# Fitting a minibinder to a charged, partly apolar site on an OsmC family protein

A surface that mixes apolar side chains with lysines and arginines poses a chemical problem: a binder must cover the greasy parts without stranding charges away from water or a partner. The target here, an OsmC family protein, presented such a site on its helices and an adjoining loop. All structures and binding changes below were computational predictions, not experimental observations.

Target sequence: MKARVSWDQDLTFTGTTDSGYKTVMDGSGKAVSPMESVLLAVGARSSIDVVDILKKGRFNIDACNCELEAERAEEPPRVFTKIHAHYTVSGEGISEKALARSVQLSAEKYCSVMLMLTGNVEITTSYTLV

Starting minibinder, 67 residues: SNEAEMEAEMEPHLRSLIREIIEEIGIVSDADVEFLVDIMILRYAEDDEEEKIVERIARALIKRLLQ

Predicted structure:
């Protein structure tokens, strides 16, 4: 896997992946920050698991929303210390147990982003079935 | 009823779903086998005892279907 991050101006950067997709990040509040991008990647990568697992289990999902909250160390380099992911999922026939299991499987086994962070960042999850 | 009756009732459902997912994946790796087992447990097991039963049946079925 390869990628490129190019400086545009000020604190603005453009990332490009080998797949050809682009994203813009900024360190001064003009766009998504690098730390915000990491936080969003936690939620997105884990939500891919939750949706895929439930679909493969033949549950019909109507919505999956992940709310993320993070704590950072007070001192520079102000790393993440805690990330909590809360999944709100809807769909007819989804059992609370199935949702709980899909979230647990992602966090403990399948979410590469969460697994990379675990041990340095306290990762917790919760869910609501609507 | 007991474990043997539960296994007989479960097995056709597991076989059907495993076959469907294998067709979607195509080439099944060792990691895909573990994922299939996790899906079967998620879908069909209600407690820790059923997880063991479902895992055993699922592994046997996957092995047979991939030969």
């Amino acid at each position: 896997m390869k990628a490129r991050v190019s400086w545009d101006q000020d604190l603005t950067f453009t990332g490009t992946t080998d797949s050809g997709y682009k994203t813009v990040m900024d360190g001064s509040g003009k766009a998504v920050s690098p730390m915000e991008s990491v936080l969003l990647a936690v939620g997105a990568r884990s939500s891919i698991d939750v949706v895929d697992i439930l679909k493969k289990g033949r549950f019909n999902i109507d919505a999956c929303n992940c709310e993320l909250e993070a704590e950072r160390a007070e001192e520079p380099p102000r790393v993440f210390t805690k990330i909590h992911a809360h999944y709100t999922v809807s769909g007819e026939g989804i059992s609370e147990k199935a949702l709980a299991r899909s979230v647990q499987l992602s966090a403990e086994k399948y979410c590469s982003v969460m697994l990379m962070l675990t041990g340095n960042v306290e990762i917790t999850t919760s869910y609501t079935l609507v | 009823s007991n474990e043997a009756e539960m296994e007989a009732e479960m097995e056709p459902h597991l076989r059907s779903l495993i076959r469907e997912i294998i067709e979607e994946i195509g080439i099944v790796s060792d990691a895909d086998v573990e994922f299939l087992v996790d899906i079967m447990i998620l879908r069909y097991a209600e407690d820790d005892e059923e997880e063991k039963i479902v895992e055993r049946i699922a592994r046997a079925l996957i092995k047979r279907l991939l030969q």

At the start, binder helix 1 lay against target K56 and R58, while helix 2 reached target I53, F59, R101 and Y110, among others. Each step applied one or more swaps to the current lead, the best binder up to that point.

## 1. R43A/E51M

The model suggested that R43A/E51M left affinity for the target about where it was. On binder helix 2, R43 had rested on target F59, whereas alanine only grazed G57. On helix 3, M51 replaced a salt bridge to target R101 with packing. Neither charge appeared essential, and the swaps were not kept.

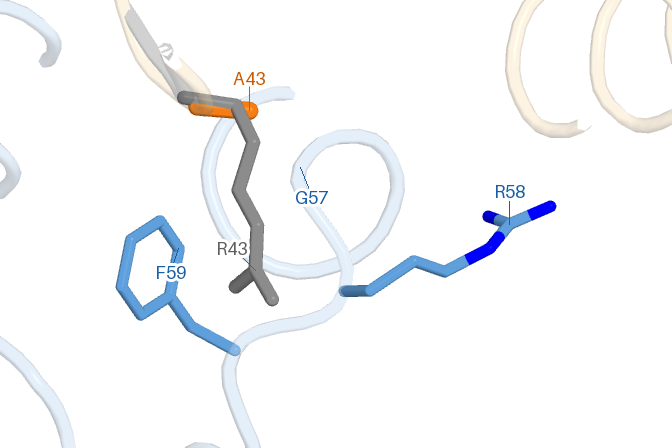
R43A near target G57, R58 and F59, with the old side chain gray, the new one orange and target residues blue. Here and below, any dashes link polar atoms that lie close in one sampled model; a bond that most other predictions lack is treated as absent in the text.

## 2. L42V

Against the current lead, the L42V variant was predicted to bind tighter. On helix 2, leucine had contacted target F59, A98, R101 and S102, while valine settled on I53 and A98. Binder I41 gained packing on target R101, and the backbone of binder D47 formed a hydrogen bond to it. The smaller apolar side chain may have let the helix seat better. L42V was carried forward.

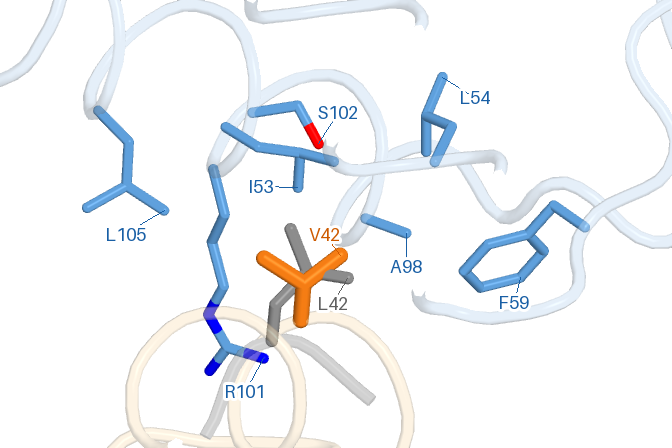
L42V among target I53, F59, A98, R101 and S102.

## 3. D47N

The modeled complex suggested that D47N did not appreciably change binding, so the lead stood. This loop residue lost its backbone hydrogen bond to target R101, as did binder I41, implying that those bonds contributed little.

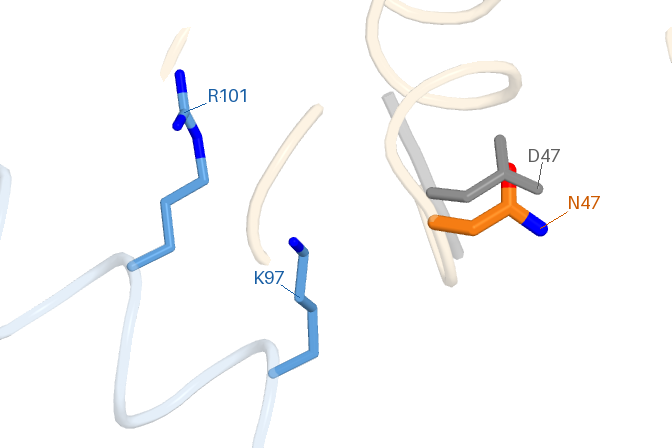
D47N beside target K97 and R101.

## 4. A45G/E51Q

In the model, A45G/E51Q left affinity much as before. Loop residue A45 had hydrogen-bonded to target R101 through its backbone and E51 had brushed it, but neither replacement held a steady contact. Binder I41 and D47 also lost their bonds to that arginine. A new backbone bond from binder E46 to target K97 may have compensated. The pair was set aside.

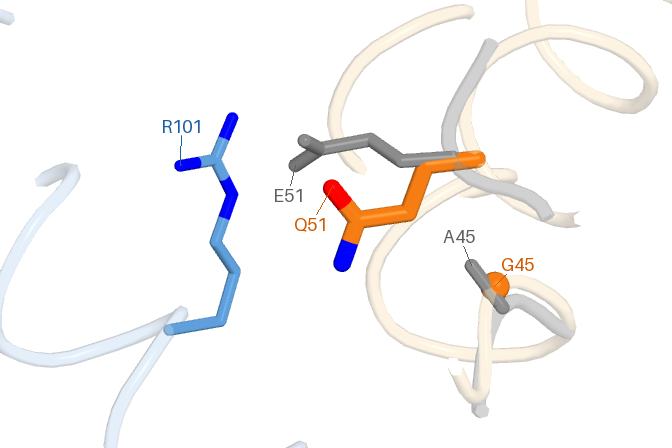
A45G/E51Q around target R101.

## 5. E20A

The E20A variant and the current lead were predicted to bind about equally, and the lead was retained. Alanine removed a salt bridge from helix 1 to target R58. Binder E24 also paired with that arginine, which may have made E20 dispensable.

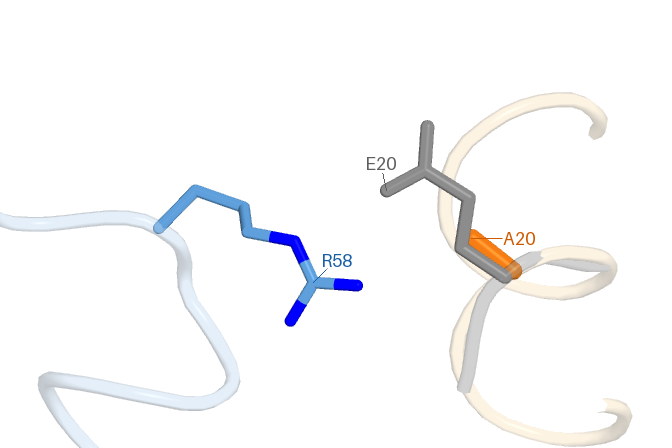
E20A beside target R58.

## 6. E24Y/E34Q

The modeled complex indicated that E24Y/E34Q loosened binding. On helix 1, Y24 gave up the salt bridge to target R58 and leaned on K56. Binder position 34, on helix 2, only skimmed target K109 and Y110 before and after. The lost charge pair was the likelier cause, though it was not isolated. Both swaps were dropped.

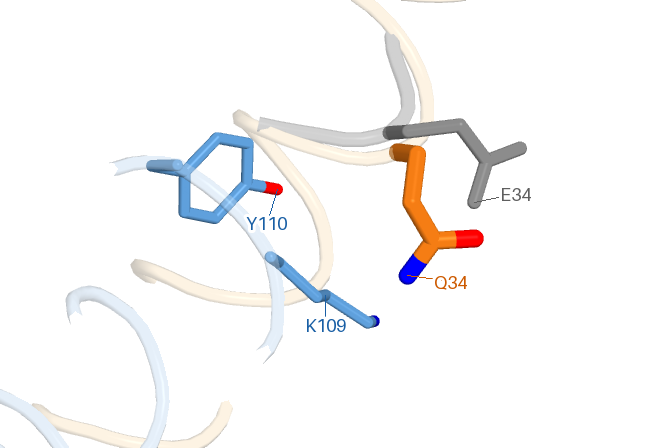
E34Q near target K109 and Y110.

## 7. D38P/I39V

The model put affinity far lower after D38P/I39V, which was discarded. Binder D38 had formed a salt bridge with target K109, hydrogen-bonded to Y110 and packed against L105 and Y110. Proline offered only packing, on target I53 and Y110, and its lack of an amide hydrogen may have strained helix 2. Binder V39 kept target K56 and added I53. The proline seemed the more damaging swap, but the two were not separated.

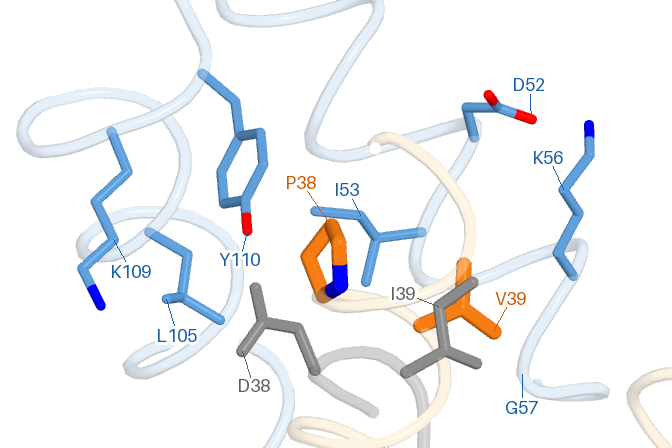
D38P/I39V with target I53, K56, L105, K109 and Y110.

## 8. R43L

Compared with the current lead, the R43L variant was expected to bind more weakly. Leucine touched target G57 and F59 just as arginine had, but binder V42 left target I53, and binder I41 stopped packing on target R101. Because alanine had been tolerated in step 1, branched bulk seemed a better explanation than lost charge. Arginine stayed.

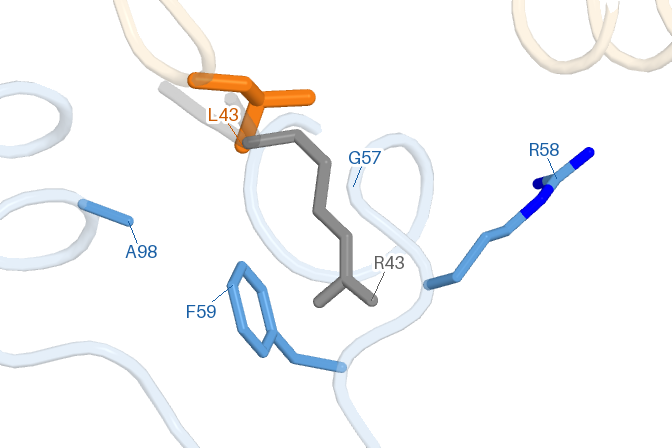
R43L near target G57, R58, F59 and A98.

## 9. I21N/E34D

In the modeled complex, I21N/E34D made no clear difference to binding and was not adopted. On helix 1, I21 had packed against target K56, and asparagine instead hydrogen-bonded to that residue's backbone, plausibly an even trade. Binder D34 remained at the fringe of target K109 and Y110.

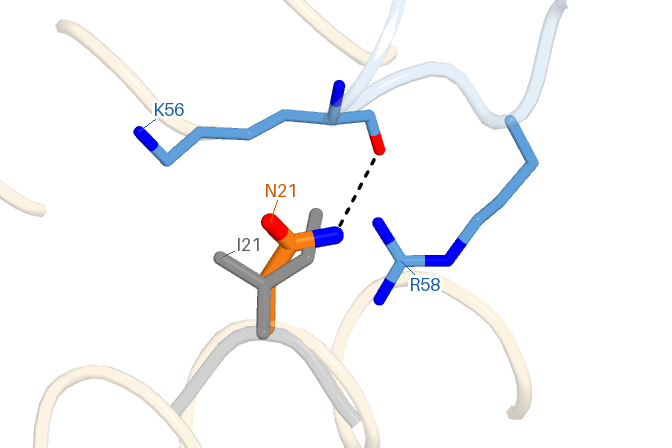
I21N beside target K56 and R58.

## 10. E24Y/V42M

The model suggested that E24Y/V42M left affinity lower than before. Methionine kept valine's contacts with target I53 and A98 and extended to L54, F59 and R101. Binder Y24 again forfeited the salt bridge to target R58. The wider packing did not rescue the pair, and either swap could have been responsible. The lead was unchanged.

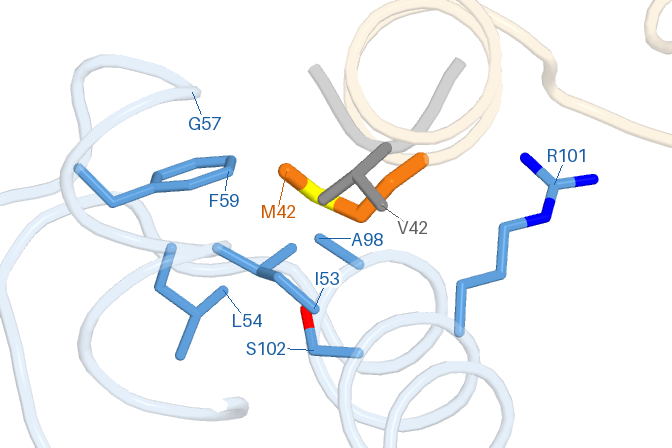
V42M among target I53, L54, F59, A98 and R101.

## 11. V42M/E51W

The V42M/E51W variant was computed to bind more weakly than the current lead and was rejected. Binder M42 made the same broad contacts as in step 10, while W51, like the glutamate before it, scarcely reached target R101. Binder I41 lost its packing on that arginine, and D47 its backbone bond. Together with step 2, this hinted that longer side chains at position 42 crowded the interface.

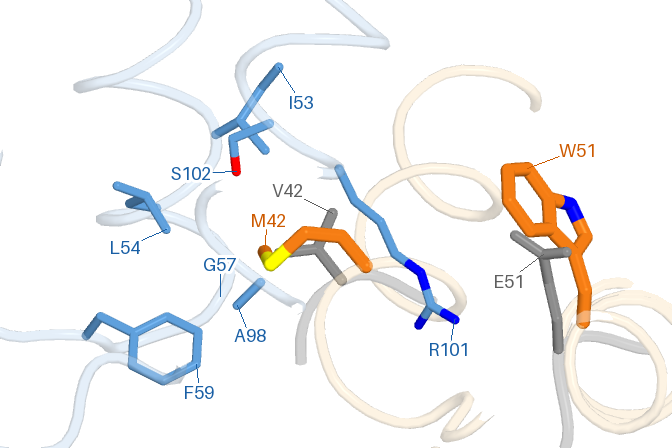
V42M/E51W with target I53, L54, F59, A98 and R101.

## 12. I21D

The modeled complex suggested that I21D greatly loosened binding. Aspartate abandoned target K56 for a salt bridge with R58, which in turn lost its contacts with binder L17 and E20 and lay close to the like charge of binder R43. Since neutral asparagine had been tolerated, the added charge probably drove this rearrangement. The swap was dropped.

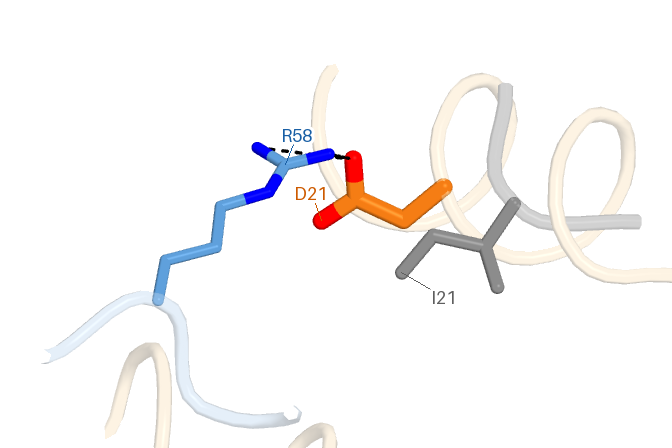
I21D near target R58, with the old binder laid onto the new pose.

## 13. I41M/R43F

Predicted affinity fell steeply with I41M/R43F, and neither swap was kept. Binder M41 retained only a glancing contact with target R101, losing both packing and the backbone bond. F43 spread beyond target G57 and F59 onto I53, L54 and A98, while binder V42 lost its hold on I53. As with leucine in step 8, a bulky apolar group may have displaced its neighbor.

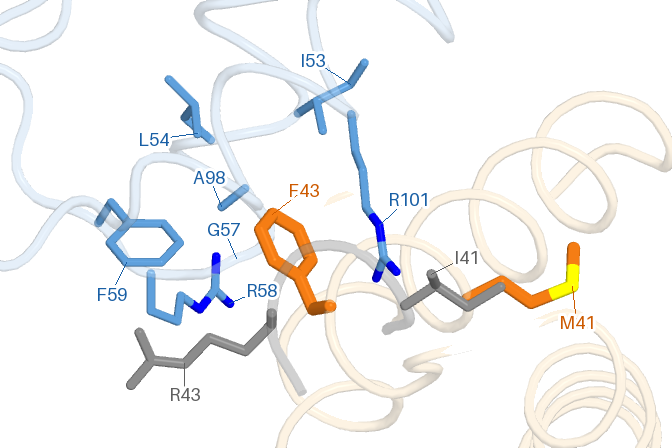
I41M/R43F with target I53, L54, G57, F59, A98 and R101.

## 14. E24Q/D38M

Set against the current lead, the E24Q/D38M variant was predicted to be the weaker binder. Q24 lost the salt bridge to target R58. M38 still packed on target L105 but no longer engaged K109 or Y110. New hydrogen bonds from binder S16 to target R58 apparently could not make up for the acids, whose separate contributions remained unresolved. Both acids stayed.

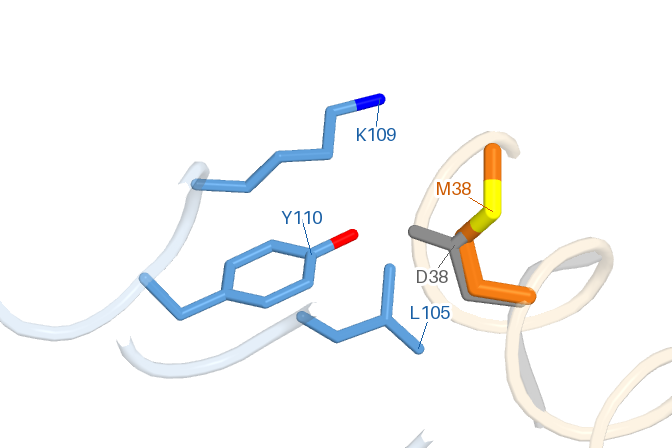
D38M near target L105, K109 and Y110.

## 15. I41D

According to the modeled complex, I41D left binding essentially unchanged, so it was not carried forward. Aspartate lost isoleucine's packing and backbone bond to target R101, and the binder loop released that arginine too. Packing of binder V42 on target R101 and a salt bridge from binder E51 to target K97 may have offset this.

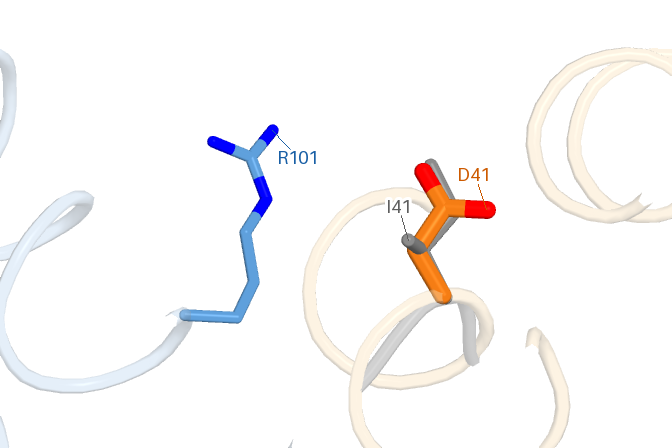
I41D beside target R101.

## 16. R43I

The model indicated that R43I lowered affinity, and the lead stood. Isoleucine kept target G57 but lost F59, and packing on target R101 shifted from binder I41 to V42. This reinforced the inference that large apolar side chains fitted poorly at position 43.

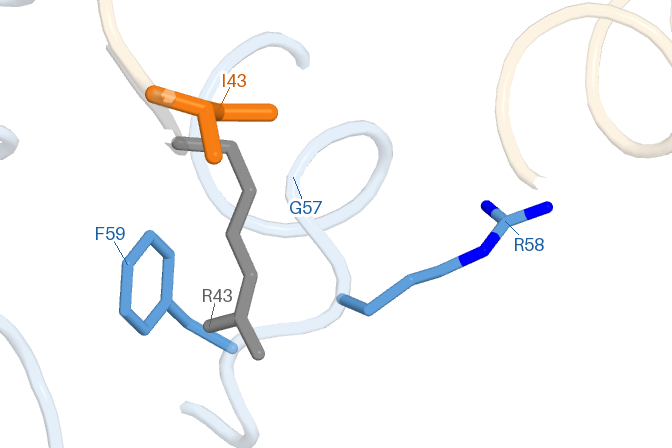
R43I near target G57, R58 and F59.

## 17. F35D

The F35D variant was expected to bind less tightly than the current lead. On helix 2, the phenyl ring had spanned target I53, K56 and Y110. Aspartate held only Y110, through packing and a hydrogen bond, and binder I21 slipped off target K56. The polar bond seemingly could not replace the ring's coverage, and the swap was discarded.

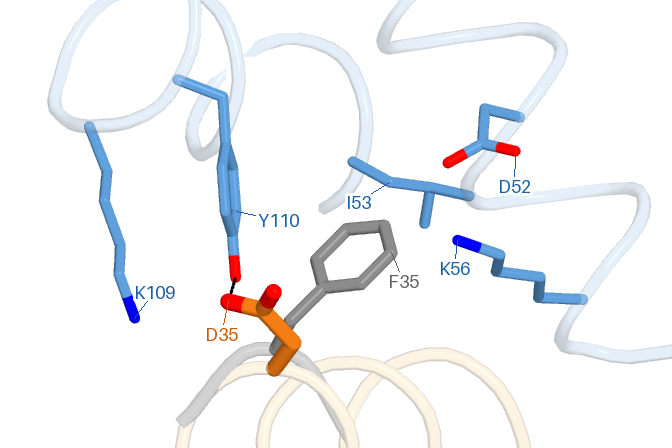
F35D among target D52, I53, K56, K109 and Y110.

## 18. A45Q

Modeling suggested that A45Q sharply weakened binding. Alanine's backbone had hydrogen-bonded to target R101, but the variant could not be placed reliably on the target, so contacts could not explain the result. Given the earlier tolerance of glycine, limited room in the loop was one possibility. Alanine was retained.

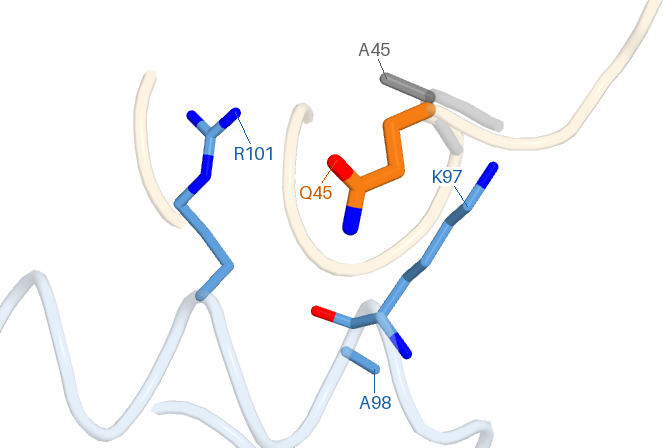
A45Q near target K97, A98 and R101.

## 19. I21L/F35Y

The model suggested that I21L/F35Y left affinity higher than before. Binder L21 preserved the packing on target K56. Y35 kept the ring's contacts with target I53, K56 and Y110 and added a hydrogen bond to D52. Gaining a polar partner without sacrificing coverage was a plausible explanation, although neither swap was tested alone. Both entered the lead.

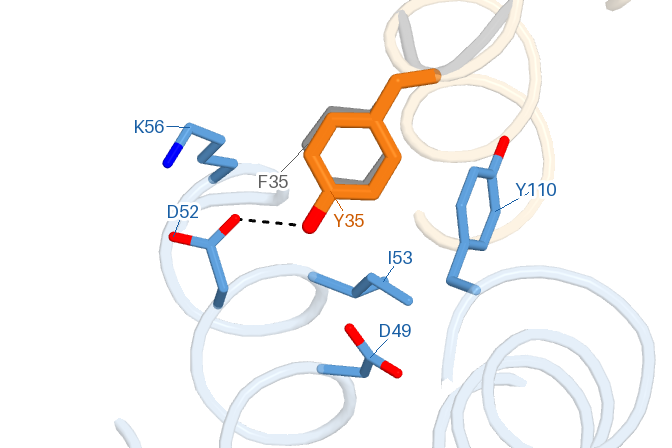
F35Y among target D49, D52, I53, K56 and Y110.

## The resulting design and what the predictions favored

The best design overall carried I21L/F35Y/L42V. Its interface was modeled with confidence, and it was predicted to bind far better than the starting binder.

Final sequence: SNEAEMEAEMEPHLRSLIRELIEEIGIVSDADVEYLVDIMIVRYAEDDEEEKIVERIARALIKRLLQ

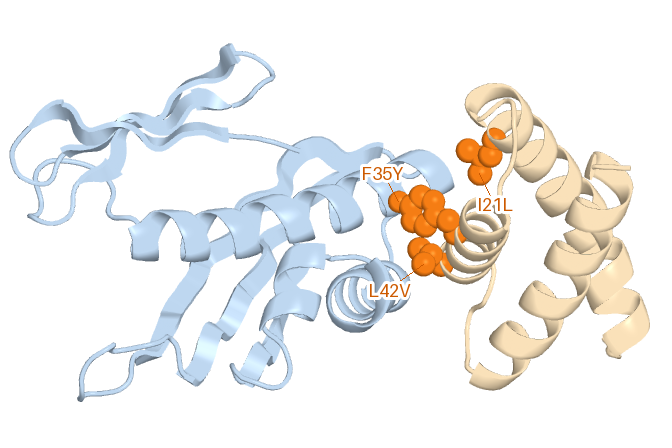
The whole final complex, with the target pale blue, the binder pale orange and the I21L/F35Y/L42V side chains as orange spheres.

The predictions favored an interface carried by binder helix 2. This meant an aromatic ring at position 35 over target I53, K56 and Y110, and a compact valine at 42 against target I53 and A98. Paired swaps also supported tyrosine at 35, within reach of target D52, and aspartate at 38, facing target K109 and Y110. On helix 1, they pointed to an uncharged residue at 21 beside target K56 and glutamate at 24 opposite target R58.

Binder positions 20, 41, 47 and 51 each tolerated the loss of a contact. The predictions argued against aspartate at 21 or 35, large apolar replacements for arginine at 43 and glutamine in place of a small residue at 45. Less directly, they disfavored proline at 38 and methionine at 42. Overall, they favored side chains that fitted while preserving the key neighboring contacts over those that simply touched more of the target.